A glutamate near the C-terminus of the target, a glutaredoxin family protein from Micrococcaceae, lies among the CDR1 and CDR2 side chains of the starting nanobody. Other acidic residues flank it, and the site continues across a strand bearing arginine and phenylalanine to a neighboring helix and loop. All complexes described here are modeled, and each binding outcome is a prediction drawn from them, with nothing measured.

Target sequence: MTRETDIEQSISVELLTSPGCHLCADAKRDLDEVTGPLGLEWTEINVEDHLDLLKQHAEDIPVVRVNGVPRDFWRVDKPRLRRILQGMMAGRDPEEL

Starting nanobody: EVQLLESGGGLVQPGGSLRLSCAASGFPFSLYYMSWVRQAPGKGPEWVSGISPRRGYTYYADSVKGRFTISRDNSKNTLYLQMNSLRAEDTAVYYCARTHGDGSVEGVQFRGQGTLVTVSS

This is the structural model for those sequences.
């Protein structure tokens, strides 16, 4: 029973950033271009405040995570990210995408 | 530092089998899509197979479907490629690769030094 109430349905898009990140402005713009038309929001996470994320991703910043899984690094592949998010909105398993 | 160390290559006769291993370290292995990529002498790299992070959905190039099986053990940070019914055209250096979930060589972020597989009589 994933009730009706399906409480794990949400799509979470996160951008991991750091201070001085030169690629982050472009990544934010690209995320807006993908998520906006789909009616999705994304959240910025400054890894400076999260030692575990800094250790894991220091060389990959900016990182795009979808439901906690890294799907892009440095630059956003907009067609691929759009396909992933659209598939999830249609109920597909994100790992299959 | 990301490290990928392939092993298990060698000389094998056509129709034979080999199992490749890749020991991974320096990153949270269970969060990443992983792939095998190969490069035959004098040719460009070719994506062979990929596997998703946790649920283990598998993907194969048409040239190896039905003969090769990719797997992973997240508790050991290890990626595997079981190669059966080997053919001369499978001769190549095989690389373990961390990827985005893209079934292409362009999606490879890191790869190891490779392990040589030679299929010959």
């Amino acid at each position: 029973m994933t009730r009706e109430t399906d409480i794990e349905q949400s799509i979470s898009v996160e951008l991991l950033t750091s201070p001085g990140c030169h690629l982050c402005a472009d990544a934010k713009r690209d995320l807006d271009e993908v998520t906006g038309p789909l009616g999705l929001e994304w959240t910025e996470i400054n890894v400076e405040d999260h030692l575990d994320l800094l250790k894991q991703h220091a060389e990959d910043i900016p990182v795009v995570r979808v439901n906690g899984v890294p799907r892009d690094f440095w630059r956003v592949d907009k067609p691929r990210l759009r396909r992933i998010l659209q598939g999830m909105m249609a109920g597909r398993d994100p790992e299959e995408l | 530092e990301v490290q990928l160390l392939e092993s298990g290559g060698g000389l094998v006769q056509p129709g034979g089998s080999l199992r490749l291993s890749c020991a991974a370290s320096g990153f949270p292995f269970s969060l990443y899509y992983m792939s095998w990529v190969r490069q035959a002498p004098g040719k460009g790299p070719e994506w062979v197979s990929g596997i998703s992070p946790r649920r283990g959905y598998t993907y194969y190039a048409d040239s190896v479907k039905g003969r090769f099986t990719i797997s992973r053990d997240n508790s050991k940070n290890t990626l595997y490629l079981q190669m059966n019914s080997l053919r001369a055209e499978d001769t190549a250096v095989y690389y373990c690769a961390r990827t985005h979930g893209d079934g292409s060589v362009e999606g490879v972020q890191f790869r190891g030094q490779g392990t040589l597989v030679t299929v010959s009589s």

Residues are numbered sequentially along each chain, with no antibody numbering scheme, which makes that glutamate target E95. Every swap is in the binder.

Y33→F, in CDR1, is predicted to diminish binding. The tyrosine rests against target R71 and E95, hydrogen bonding to R71 and to the E95 backbone. With phenylalanine, the nanobody has no reliable placement on the target. The ring remains and only the hydroxyl is gone, so those hydrogen bonds are probably what it misses.

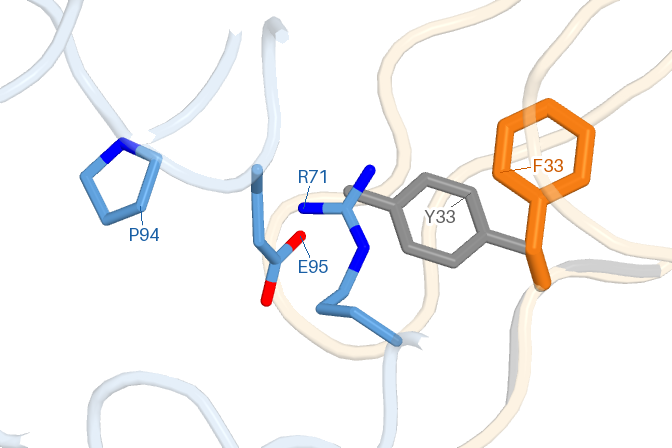
Y33→F overlaid on the earlier pose, with the old side chain in gray, the new one in orange, and target R71, P94 and E95 in blue. Here and below, any dashes link polar atoms that lie close in one sampled model; the description keeps to bonds found in a majority of the models.

R55→G, in CDR2, is predicted to be neutral. The arginine forms a salt bridge with target D93, lies against D93 and E95, and hydrogen bonds to E95 through its backbone, whereas glycine only grazes E95. Elsewhere, binder Y32 gains a hydrogen bond to target D60, and binder R54 gains packing against E95 as Y33 loses it. These shifts may offset the missing salt bridge. The swap is not kept.

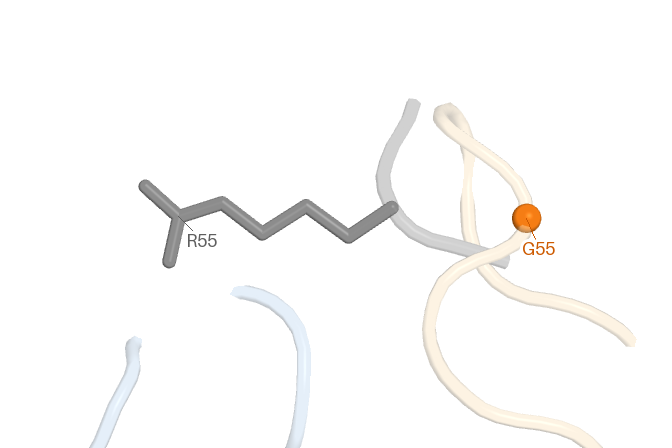
R55→G, with the old binder overlaid on the new pose and no target residue near enough to draw.

The R55→Y variant is expected to be a weaker binder than the start. In place of the arginine's contacts with target D93 and E95, there is no well-defined complex. Since glycine is tolerated, loss of the charge alone is an unlikely cause, and a rigid ring may simply fit poorly beside these carboxylates.

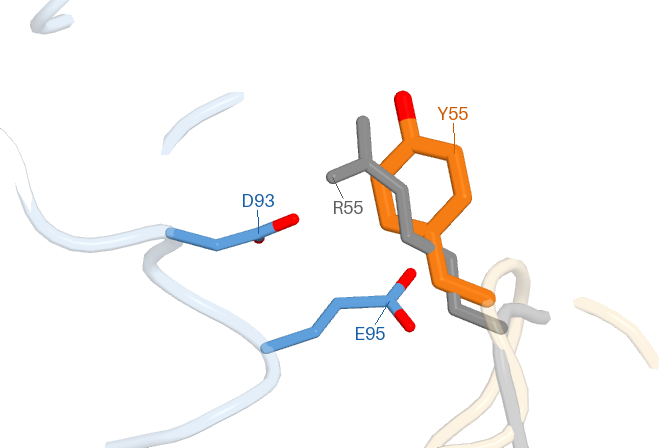
R55→Y beside target D93 and E95.

With S52→H, also in CDR2, the nanobody is less likely to bind, by the model. Serine sits against target E95 and hydrogen bonds to it, while the histidine variant cannot be placed with confidence. A small hydroxyl can approach a carboxylate in a space that is probably too tight for an imidazole ring.

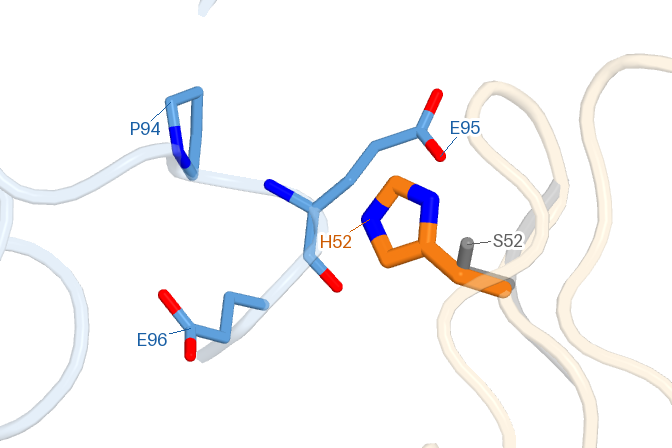
S52→H overlaid on the earlier pose, with target P94, E95 and E96.

Y59→N is predicted to be deleterious. This CDR2 tyrosine hydrogen bonds to the backbone of target E96, and the binding mode becomes uncertain without it. Asparagine can also donate a hydrogen bond, but it is likely too short to span the same distance. The start remains the best design so far.

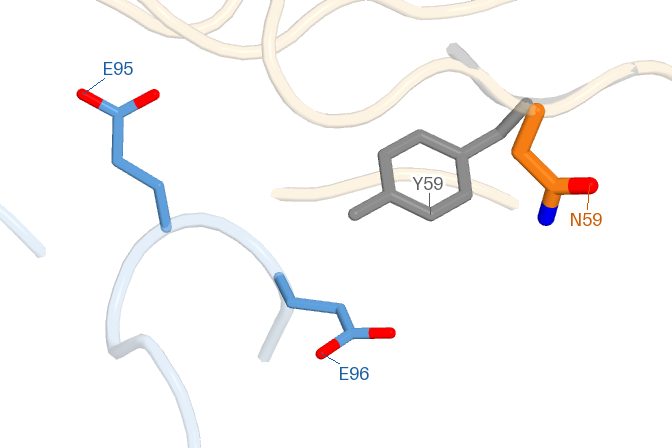
Y59→N overlaid on the earlier pose, near target E95 and E96.

Q109→N, in CDR3, is predicted to boost binding greatly. Glutamine only leans on target F73, but asparagine hydrogen bonds to target D60 and fits against D60, F73 and W74. Binder Y32 also gains hydrogen bonds to target Q56 and H57, along with packing against H57. Shortening the side chain by a methylene seems to position the amide better and let CDR1 settle closer. This variant becomes the best design so far.

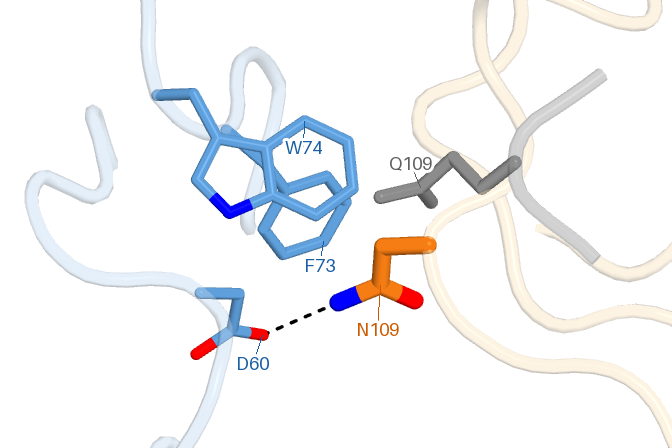
Q109→N among target D60, F73 and W74.

On that background, P53→G is expected to give a much weaker binder. The CDR2 proline presses against target E95, and the glycine variant finds no convincing pose. Proline restricts the backbone and glycine frees it, so the swap may loosen the whole turn that wraps around the glutamate.

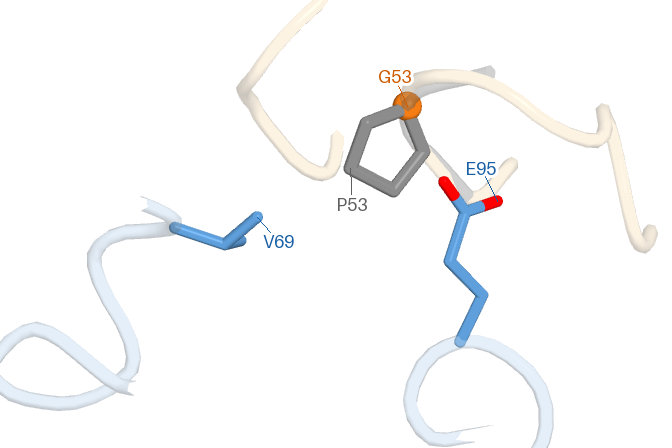
P53→G overlaid on the earlier pose, with target V69 and E95.

T99→N, in CDR3, is predicted to be strongly deleterious. Threonine makes only glancing contact with target F73, yet asparagine leaves the complex unresolved. So slight a contact does not explain the result, though the branched threonine may help to shape the loop.

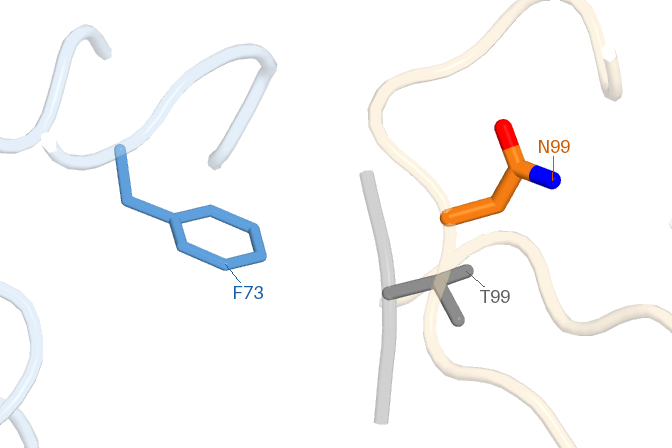
T99→N next to target F73.

Next door, H100→W is predicted to diminish binding. Tryptophan retains the histidine's packing against target R71, D72, F73 and R80, as well as the bonds from its own backbone to R71 and R80. It lacks the histidine's side-chain hydrogen bonds to R80 and the R71 backbone. Binder D102 gains a salt bridge to target R83, but binder Y32 and R98 lose their hydrogen bonds to target Q56, and Y32 no longer packs against H57. The larger ring may shift the nanobody away from that end of the site.

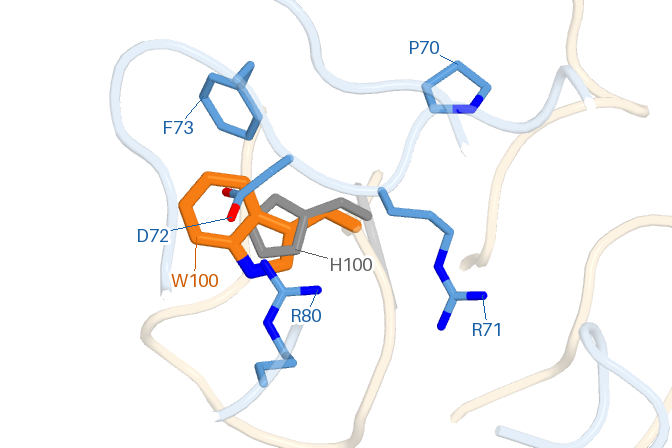
H100→W with target P70, R71, D72, F73 and R80.

By the model, P28→G makes binding less likely. The CDR1 proline rests on target Q56, while glycine has no lasting contact with the target. The hydrogen bonds from binder Y32 and R98 to Q56 disappear too, which suggests that the proline steadies this edge of the interface.

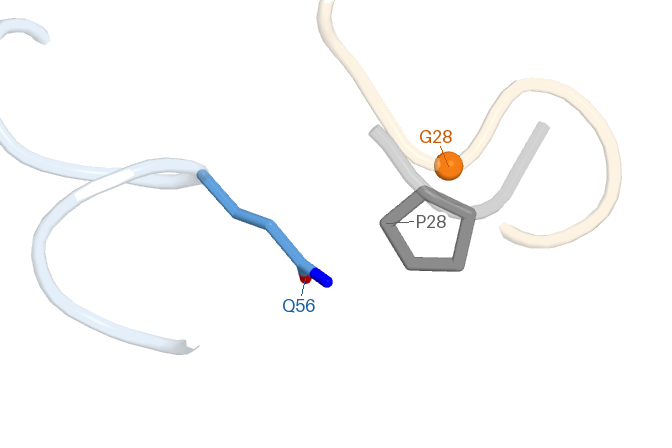
P28→G beside target Q56.

R98→L, at the base of CDR3, is predicted to diminish binding sharply. Arginine forms a salt bridge with target D60 and a hydrogen bond to the Q56 backbone. A leucine side chain can do neither, and no dependable pose emerges. This polar patch appears to need a long, positively charged partner.

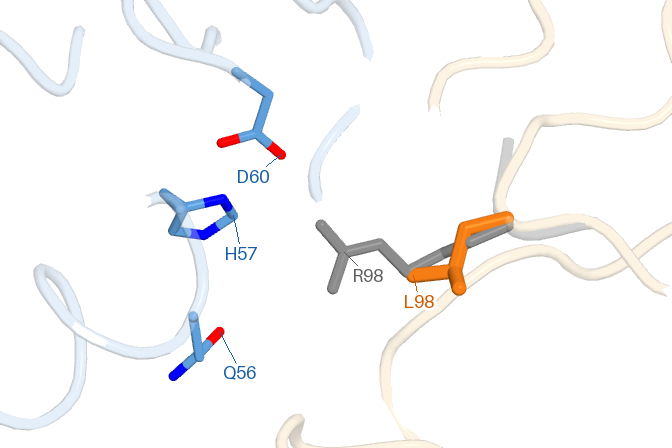
R98→L overlaid on the earlier pose, with target Q56, H57 and D60.

A weaker binder is expected from G101→Y. The CDR3 glycine just brushes target R71 and R80. Tyrosine does lie against R80, but binder H100 loses its own packing there, Y32 loses its packing with target H57, and R98 loses its bond to the Q56 backbone. The added contact seems to come at the expense of more useful ones.

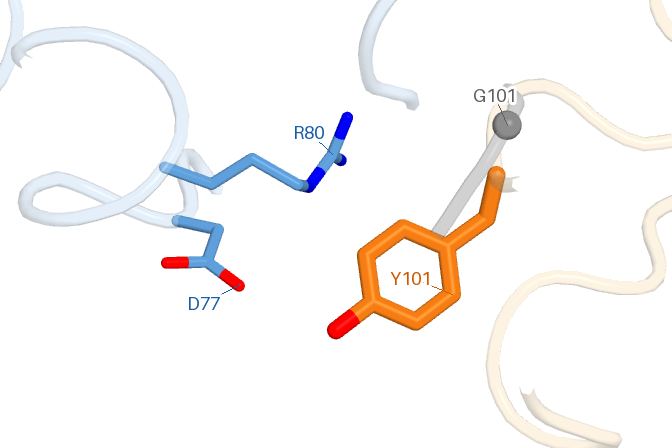
G101→Y near target D77 and R80.

S52→H, now made in the design carrying N109, is predicted to be highly deleterious. The serine's hydrogen bond and close fit with target E95 again give way to an uncertain complex. The added contacts around target D60 apparently cannot make up for crowding at the glutamate.

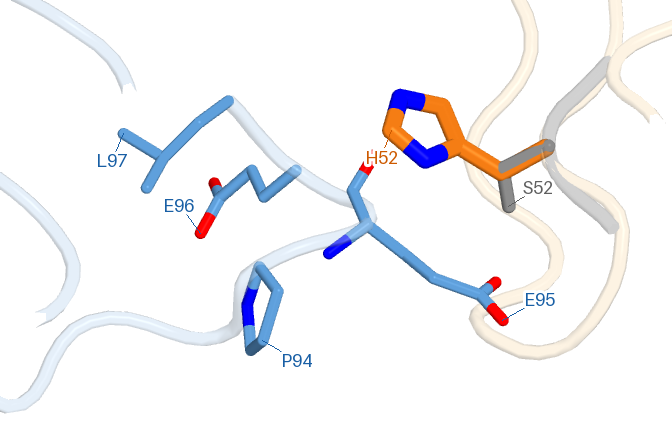
S52→H overlaid on the earlier pose, with target P94, E95, E96 and L97.

Y33→F on the same background leaves the nanobody far less likely to bind, by the model. Here the tyrosine nestles against target V69, R71 and E95, still hydrogen bonding to R71 and the E95 backbone. Phenylalanine once more yields no trustworthy pose, which strengthens the case for the hydroxyl.

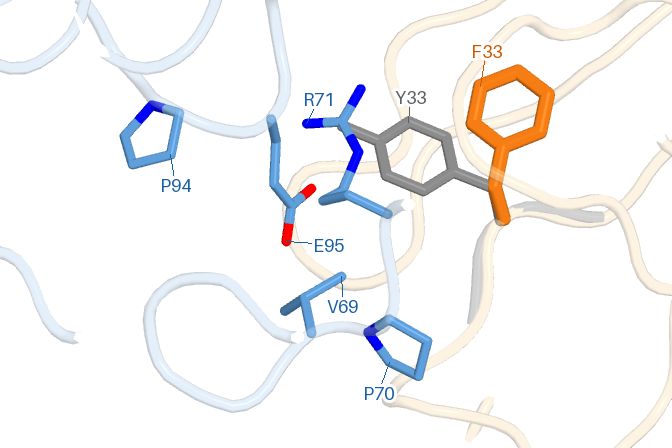
Y33→F overlaid on the earlier pose, with target V69, P70, R71, P94 and E95.

G107→R, in CDR3, is predicted to be beneficial. Glycine has no consistent target contact, whereas arginine reaches target D72 and D77 and forms salt bridges. It also comes near the like charge of target R80. Binder H100 gains packing with target P70 but gives up its side-chain bond and packing with R80 and its bond to the R71 backbone. The new charge pairing probably outweighs these costs, and R107 joins N109 in the best design so far.

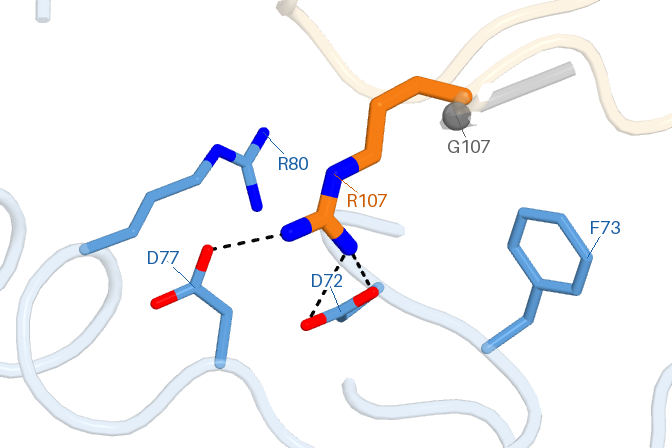
G107→R with target D72, F73, D77 and R80.

Adding G101→R is predicted to diminish binding. Like the glycine it replaces, this arginine only skims target R71 and R80, which are themselves positive. Binder H100 recovers its hydrogen bond and packing with R80 but comes off target P70 and F73, and binder N109 also loses F73. Since tyrosine fares poorly here too, the loop may need glycine's small size or backbone freedom.

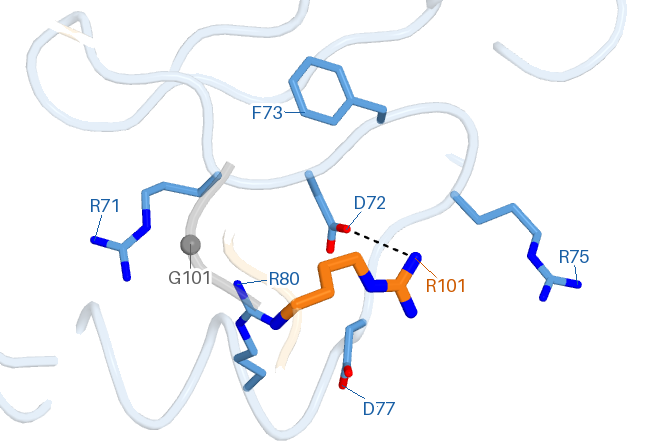
G101→R, with the old binder overlaid on the new pose, among target R71, D72, F73, R75, D77 and R80.

The G103→E variant is expected to be a stronger binder. Neither residue at this CDR3 position holds a stable contact with the target, and the only gain is that binder R107 now lies against target F73. The contacts leave the result largely unexplained, although an indirect effect on loop shape is possible. E103 is carried forward with R107 and N109.

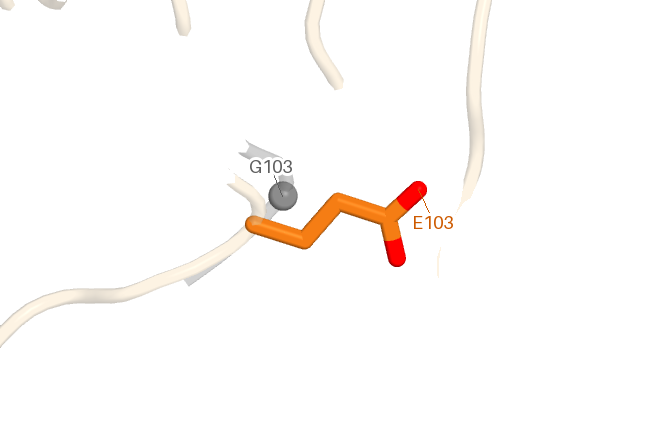
G103→E, with no target residue near enough to draw.

Y33→Q is predicted to diminish binding greatly. Glutamine sustains none of the tyrosine's contacts with target V69, R71 and E95. Hydrogen bonds are also lost from binder Y32 to target Q56, from the H100 backbone to target R71, and from R107 to the target F73 backbone. R107 picks up packing with target R75 and D77, while binder D102 ends up near the like-charged D77. Taken with the phenylalanine variants, this suggests that the position needs the ring and the hydroxyl together.

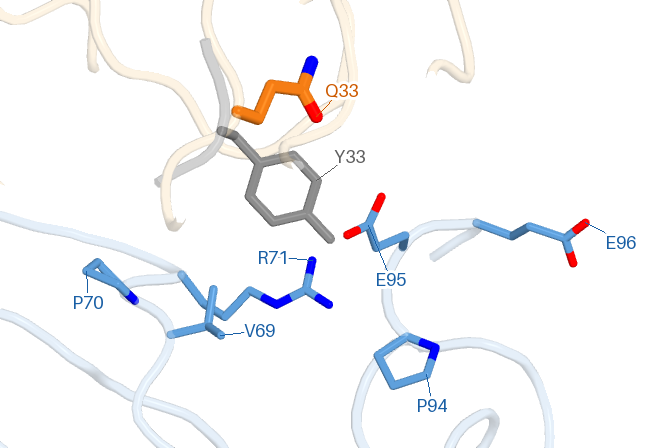
Y33→Q with target V69, P70, R71, P94, E95 and E96.

The best design overall is G103→E/G107→R/Q109→N. It has a confidently modeled interface and is expected to be a far stronger binder than the start.

Its sequence: EVQLLESGGGLVQPGGSLRLSCAASGFPFSLYYMSWVRQAPGKGPEWVSGISPRRGYTYYADSVKGRFTISRDNSKNTLYLQMNSLRAEDTAVYYCARTHGDESVERVNFRGQGTLVTVSS

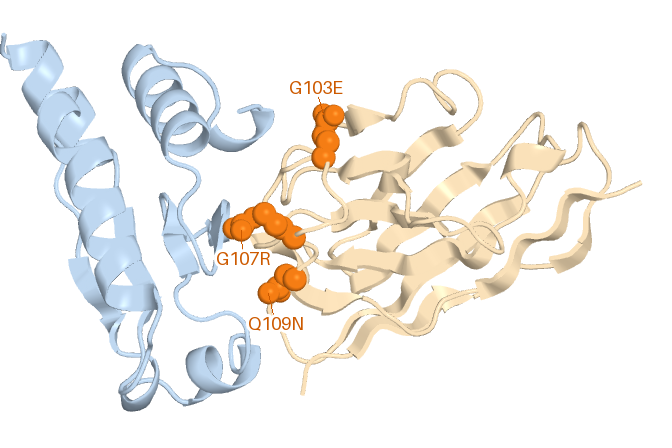
The whole final complex, with the target in pale blue, the binder in pale orange and the side chains that differ from the start as orange spheres.

Against this target, the predictions favor a close, polar fit around E95 and its acidic neighbors. On the binder, that means tyrosine at 33 to link target R71 and E95, a small hydroxyl at 52, proline at 53, and tyrosine at 59 to reach the target E96 backbone. Binder Y57 also contacts this patch but is untested. Position 55 accepts arginine or glycine, while the aromatic rings tried at 52 and 55 are disfavored.

Around target Q56, H57 and D60, the predictions favor binder P28, arginine at 98 and the short amide of asparagine at 109, with Y32 supplying further hydrogen bonds. Along the target strand from P70 to F73, they prefer histidine to tryptophan at binder 100, and an arginine at 107 that can pair with target D72. Binder T99, G101 and E103 are preferred despite having little or no direct contact, possibly for the shape they give CDR3. By the model, the changes to avoid are removing the polar groups that reach target D60, E95 and E96, replacing the interface prolines with glycine, and adding bulk at binder 100 or 101.